# Minibinder against a Bacillota nucleotidyltransferase

Target sequence: MTKKYIMFLEDILKCIDKIEEYTKGMDFEKFRNNQLVIDAVIRNLEVIGEASKYVPDEIRESYPSVPWKSMIGLRNILIHEYFGIDEEIVWEIVSSDLKKIKPVIEEIIRNS

Starting design: SPPLTRREKILELLALDAELEEEAGEGLSDDEIEAIFDRIIEIGRELDIAEEIIEEAVAFMRAYVARQQ

Computed backbone of the complex, before any changes:
């Protein structure tokens, strides 16, 4: 019997992998000048946020190094453009935050 | 302690928005909901966002929260 939340963790990993593929070989200047890549990255961040909603509280509490609430908030990233989310913040999430999160998501799946 | 960076403030906004969406209909009192909005407004001011923009965003979020209840 497959635990349904594992599917959402796998969706998170797939989206991280897509973001890594789309940004491969880029620095921030290349990123900020490529609207197609920016849009694709934002789309995948929204999917990560939606999938994160379905990770059970038990799992979230066992892995507190993952910023679960902030990840869930990514589902509404466009609303937060009012508060100044821009391509620089998106780049920082992609180039740093997701790299720290990915191995923890992999660990959760292995231990499940 | 050092003040929060712009990134850290935005990450907190994301977390506060998620808390409203997950908890407003399930266990947050009206006072807790208002405290979350107060913090969102405070962060908006710390980011130097114009007051009318903060008000518009908060009104949108309040309408969403009201539909959850």
């Amino acid at each position: 019997m497959t635990k349904k939340y594992i599917m959402f963790l796998e969706d998170i990993l797939k989206c991280i992998d897509k973001i890594e593929e789309y940004t491969k070989g880029m620095d921030f200047e290349k990123f900020r000048n490529n609207q197609l890549v920016i849009d694709a990255v934002i789309r995948n961040l929204e999917v990560i946020g939606e999938a994160s909603k379905y990770v059970p509280d038990e799992i979230r509490e066992s892995y507190p190094s993952v910023p679960w609430k902030s990840m869930i908030g990514l589902r509404n990233i466009l609303i937060h453009e009012y508060f100044g989310i821009d391509e620089e913040i998106v780049w920082e999430i992609v180039s740093s935050d997701l790299k720290k999160i990915k191995p923890v998501i992999e660990e959760i799946i292995r231990n499940s | 302690s050092p003040p929060l960076t712009r990134r850290e403030k935005i990450l907190e906004l994301l977390a506060l928005d998620a808390e409203l969406e997950e908890e407003a209909g399930e266990g947050l009192s009206d006072d807790e909901i208002e405290a979350i909005f107060d913090r969102i407004i405070e962060i908006g001011r710390e980011l130097d966002i114009a007051e009318e923009i903060i008000e518009e965003a908060v009104a949108f979020m309040r309408a969403y929260v009201a539909r959850q209840q």

All structures and binding changes here are computed predictions, not laboratory measurements.

## Helix 1 and the target surface from S70 to D97

The first mutant combines L14W and G44V. In binder helix 1, L14 rests against target S70, G73 and H80, while G44 in helix 2 only grazes target F83. The pair is disfavored by the calculation. No reliable binding pose emerges, so crowding by either larger side chain is only a possible explanation.

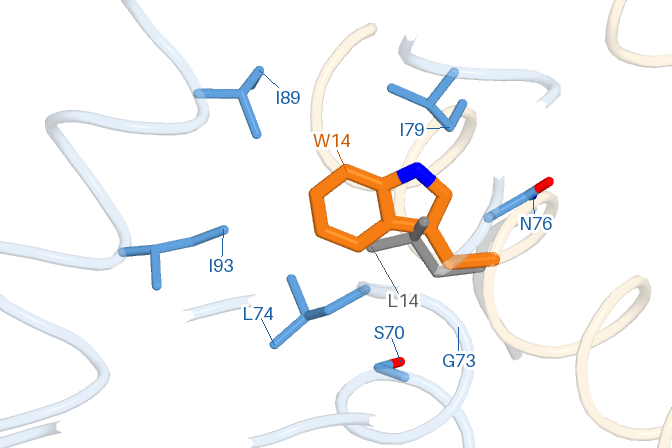
L14W near target S70, G73 and L74, with the old side chain gray, the new one orange and target residues blue. Here and below, any dashes link polar atoms that lie close in one sampled model; the text follows the consensus of the predictions, so the two can differ.

L11F and L14I change that same leucine and binder L11, whose backbone hydrogen-bonds to target S70. The calculation rates this mutant about level with the parent sequence. Its placement is uncertain, leaving no contacts to interpret, and neither edit is kept.

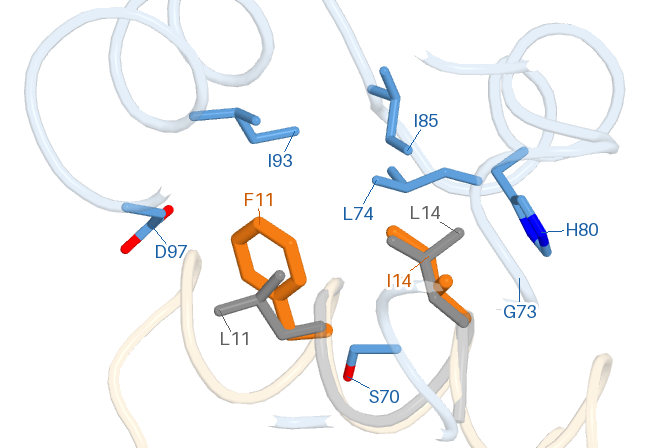
L11F and L14I with target S70, G73, H80 and I93.

R6S shortens an arginine near the start of helix 1 that forms a salt bridge with target D86 and a hydrogen bond to the backbone of target G84. The computed effect is roughly neutral. Serine cannot form the salt bridge, but without a dependable pose it is unclear why this costs so little. R6 stays.

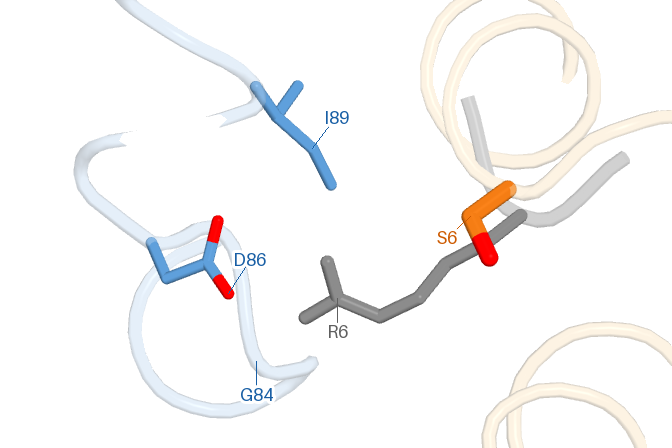
R6S beside target G84 and D86.

The next mutant pairs R7H with I10F. Binder R7 lies against target E92 and forms a salt bridge with D97, while binder I10 contacts target I85 and I89. Together the edits are computed to be favorable, and the mutant becomes the parent sequence. H7 hydrogen-bonds to both acids, and F10 keeps the isoleucine contacts while reaching target H80. The aromatic ring may cover this hydrophobic patch more fully, though neither edit is tested alone.

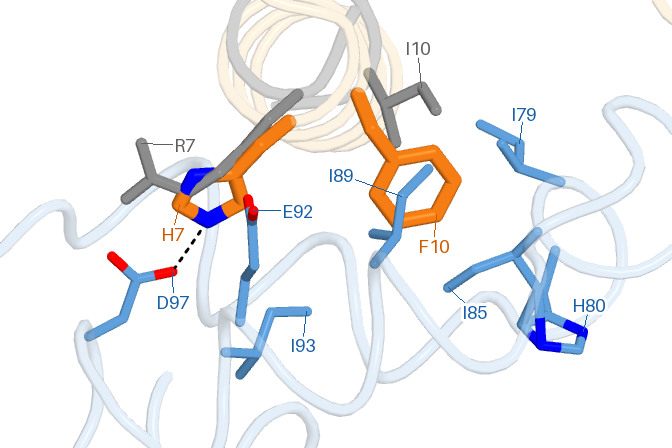
R7H and I10F with target H80, I85, I89, E92 and D97.

## Helix 1 beside target K69 and I72

A18F puts a ring in place of a binder alanine that sits against target K69 and I72. The calculation disfavors it. F18 touches the same residues, while binder E22 trades its salt bridges with target R60 and K69 for one with R75. The added bulk may disturb its neighbor without finding new partners of its own.

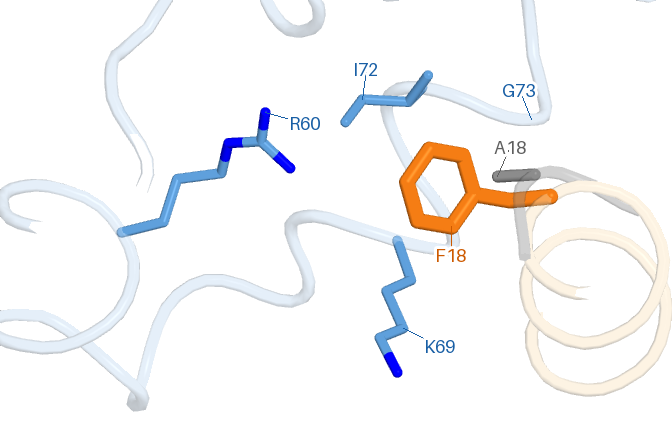
A18F with target R60, K69 and I72.

A18L changes the same alanine, this time with I49S, which replaces a binder loop residue in contact with target F83. This combination is computed to be strongly unfavorable. The model cannot place the binder with confidence. Crowding at position 18 would fit the phenylalanine result, but losing a hydrophobic partner for F83 could also be responsible.

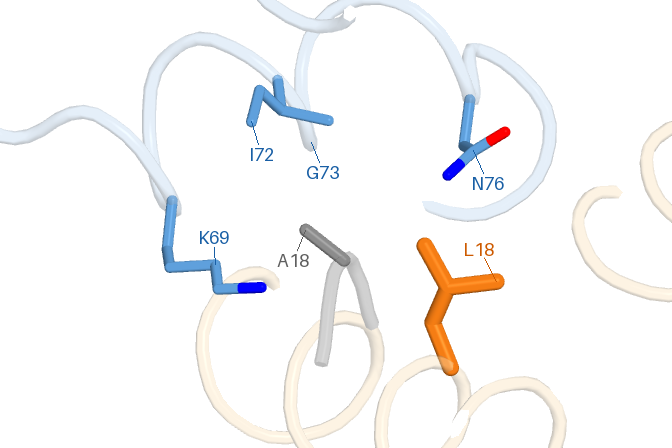
A18L, laid onto the parent sequence's pose, with target K69 and I72.

Binder A15, which also touches target K69, is changed by A15D. The edit is strongly disfavored by the calculation, and no trustworthy pose results. Although an acid beside a lysine looks attractive, a close-fitting site may leave a carboxylate too little room or water. Aspartate is also a poorer helix former than alanine.

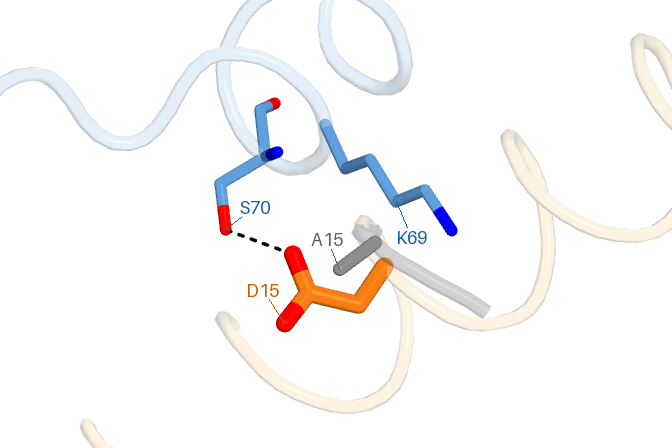
A15D beside target K69 and S70.

E22Q removes the charge from the binder glutamate that forms salt bridges with target R60 and K69. It is computed to be unfavorable. Q22 only brushes target K69 and I72. Since glutamine is nearly the same size, the lost attraction to this basic patch is the likely cause.

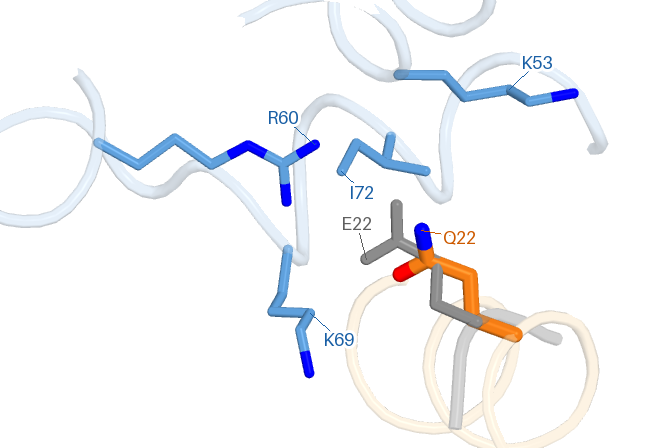
E22Q with target R60, K69 and I72.

E22Y replaces the same salt-bridging glutamate with an aromatic residue. The calculation disfavors this too. Y22 lies against target K53 and I72, but that packing apparently does not make up for the charge. The parent sequence keeps E22.

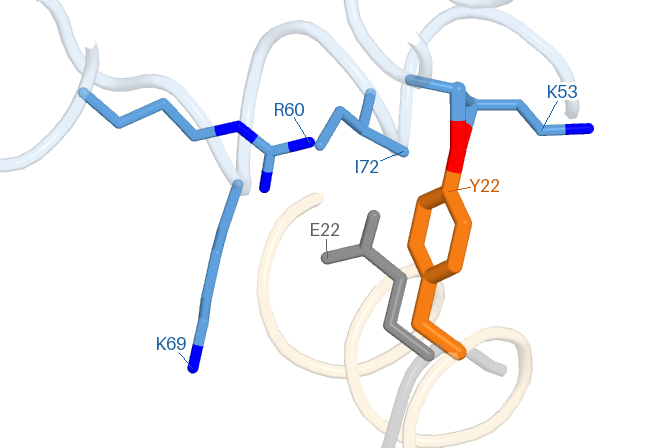
E22Y with target K53, R60, K69 and I72.

## Helix 3 and target Y82

F60R changes a phenylalanine in binder helix 3 that, in the parent sequence, contacts target L78 and Y82. The edit is favored by the calculation and carried forward. Binder R60 still lies against Y82 and now hydrogen-bonds to it, and binder E56 also comes into contact with that tyrosine. Arginine probably suits the site because it offers both a long packing surface and a polar tip.

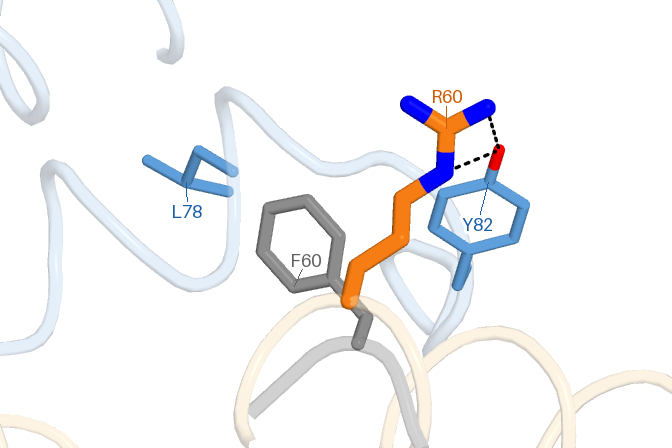
F60R with target L78 and Y82.

## The middle of helix 1, along target S70 to Y82

L14W now appears with G44F. Binder L14 currently contacts target S70, G73 and L74, and binder G44 makes only marginal contact with target F83. The mutant is computed to be highly unfavorable. As with the earlier enlargement of both positions, there is no credible pose, and the effects of the two edits cannot be separated.

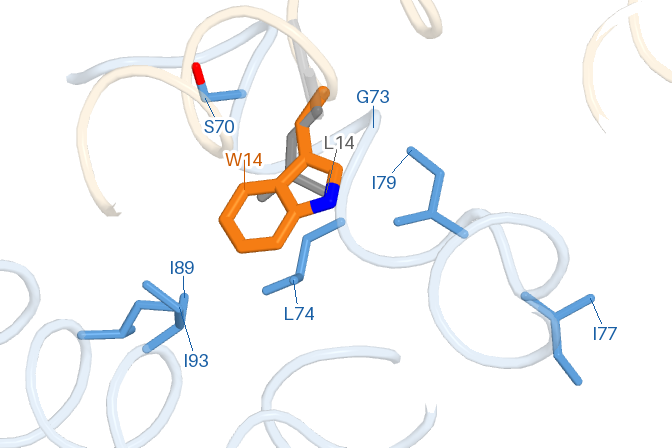
L14W with target S70, G73, L74 and I77.

L14A shrinks that leucine, and the accompanying D17V replaces a binder aspartate that touches and hydrogen-bonds to target N76. The calculation strongly favors the pair, which becomes the new parent sequence. A14 retains the contacts with target S70, G73 and L74, and V17 packs against target I77 and Y82. Binder H7 gains contact with target I89, binder L11 with target I93, and binder E21 hydrogen-bonds to target H80.

A smaller residue facing target G73 may let the helix settle closer, while valine gives I77 a nonpolar partner. Either edit, or both, could account for the gain. It comes despite the loss of salt bridges from binder E21 to target K53 and from binder E22 to target R60 and K69, so those particular pairings seem dispensable.

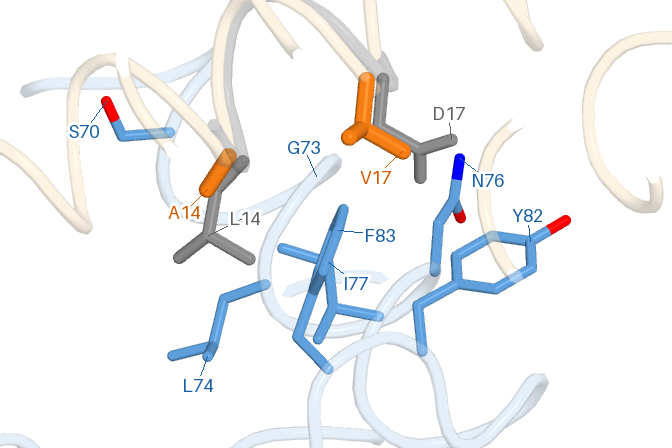
L14A and D17V with target S70, G73, L74, N76, I77 and Y82.

The next mutant carries L11M and I43L. Binder L11 contacts target S70 and I93 and keeps its backbone hydrogen bond to S70, whereas I43 in helix 2 has no consistent target partner. The calculation finds little difference, and the parent sequence stands. M11 preserves the leucine's contacts and reaches target P67, while L43 remains off the interface. Small losses, such as binder H7 leaving target I89, may offset the added contact.

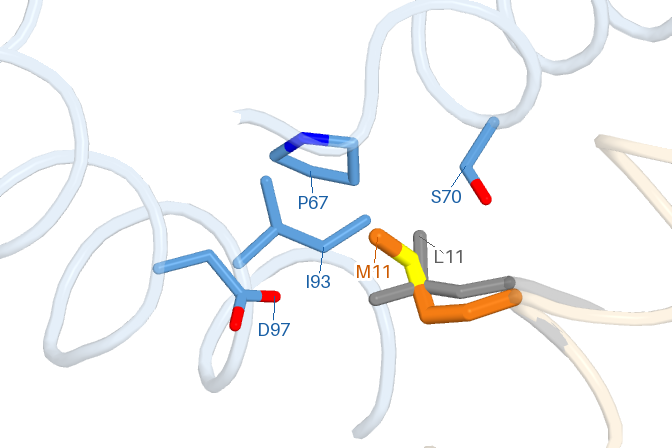
L11M with target P67, S70 and I93.

A14F and E21D are made together. Binder A14 sits against target S70, G73 and L74; binder E21 hydrogen-bonds to target N76, H80 and Y82 and also lies against the tyrosine. This mutant is disfavored by the calculation. F14 extends to target I77 and I89, but binder F10 loses I77 and binder L11 loses target I93. D21 keeps the N76 bond and forms a salt bridge with target K53, giving up H80 and Y82. Either the ring's displacement of its neighbors or the shorter acid could be at fault.

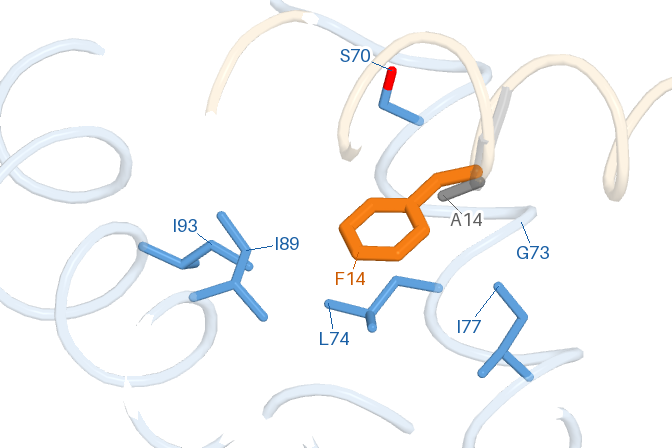
A14F with target S70, G73, L74, I77 and I89.

E21D alone shortens the glutamate that bonds to target N76, H80 and Y82. It is computed to be unfavorable. D21 again pairs with target K53 and N76, and binder V17 loses contact with target Y82. Aspartate seems too short to maintain the glutamate's hydrogen bonds, despite carrying the same charge. This edit could explain the previous result without any penalty from A14F.

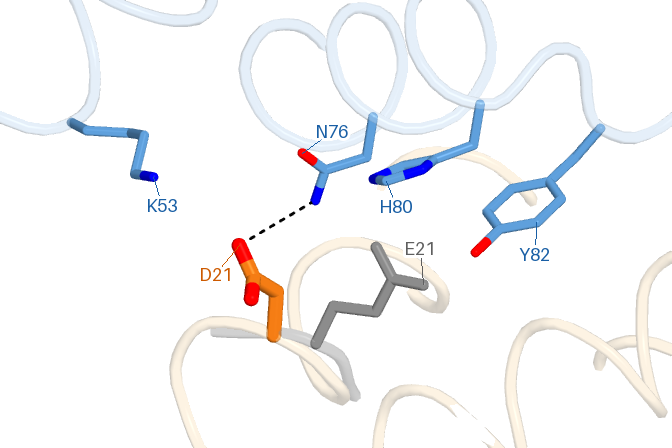
E21D with target K53, N76, H80 and Y82.

Another mutant joins L11M, at the position facing target S70 and I93, with E21D, at the one facing target N76, H80 and Y82. The calculation disfavors the combination. M11 adds target P67 again, but D21 only skims target K53 and N76, and binder V17 again leaves Y82. The shortened acid is the likely cause, given its effect alone.

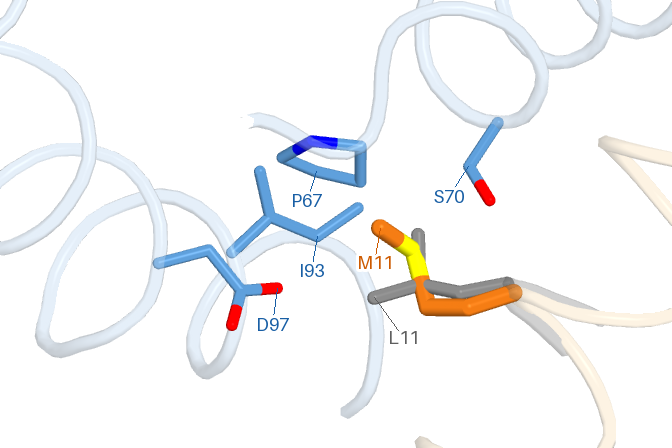
L11M, in the mutant that also carries E21D, with target P67, S70 and I93.

L11M by itself replaces the leucine against target S70 and I93. It is computed to be about neutral and is not kept. M11 holds the existing contacts and adds target P67, while target L74 exchanges binder A14 for F10 as a partner. The site appears to accept either hydrophobic side chain.

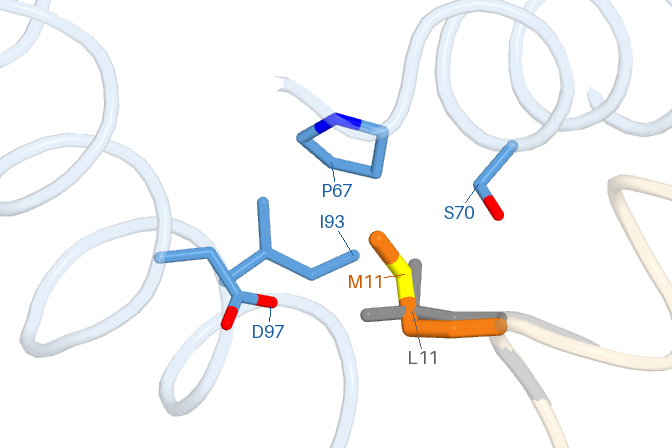
L11M alone with target P67, S70 and I93.

## The whole interface

The best design carries R7H, I10F, L14A, D17V and F60R. The calculation strongly favors it over the starting design and predicts its interface with confidence.

Final design: SPPLTRHEKFLELAALVAELEEEAGEGLSDDEIEAIFDRIIEIGRELDIAEEIIEEAVARMRAYVARQQ

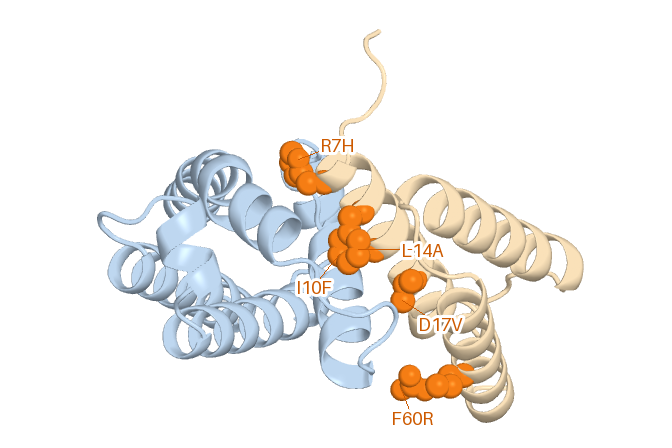
The final complex, with the target pale blue, the binder pale orange and the side chains that differ from the start as orange spheres.

The predictions favor a binder whose helix 1 presents a close-fitting, mostly nonpolar face. Binder F10, L11 and V17 cover target I77, I89, I93 and Y82, with methionine also tolerated at position 11. Alanines at binder positions 14, 15 and 18 lie along target K69 to L74. Binder L13, I49, I53, A57 and M61 gather around target F83. The support for H7 with F10, and for A14 with V17, applies to each pair as a whole.

Around this core, the predictions favor polar side chains with the right reach and charge. Binder H7 bonds to target D97, and binder E21 to target N76, H80 and Y82. Binder E22 supplies an acid for the basic patch, finally pairing with target K53. Binder R60 lies against target Y82 and bonds to the backbone of H80.

The calculations argue against aspartate at binder position 15 or 21, an aromatic ring at 18 and removal of the charge at 22. Enlarging positions 14 and 44 together is also disfavored, as is combining A18L with I49S.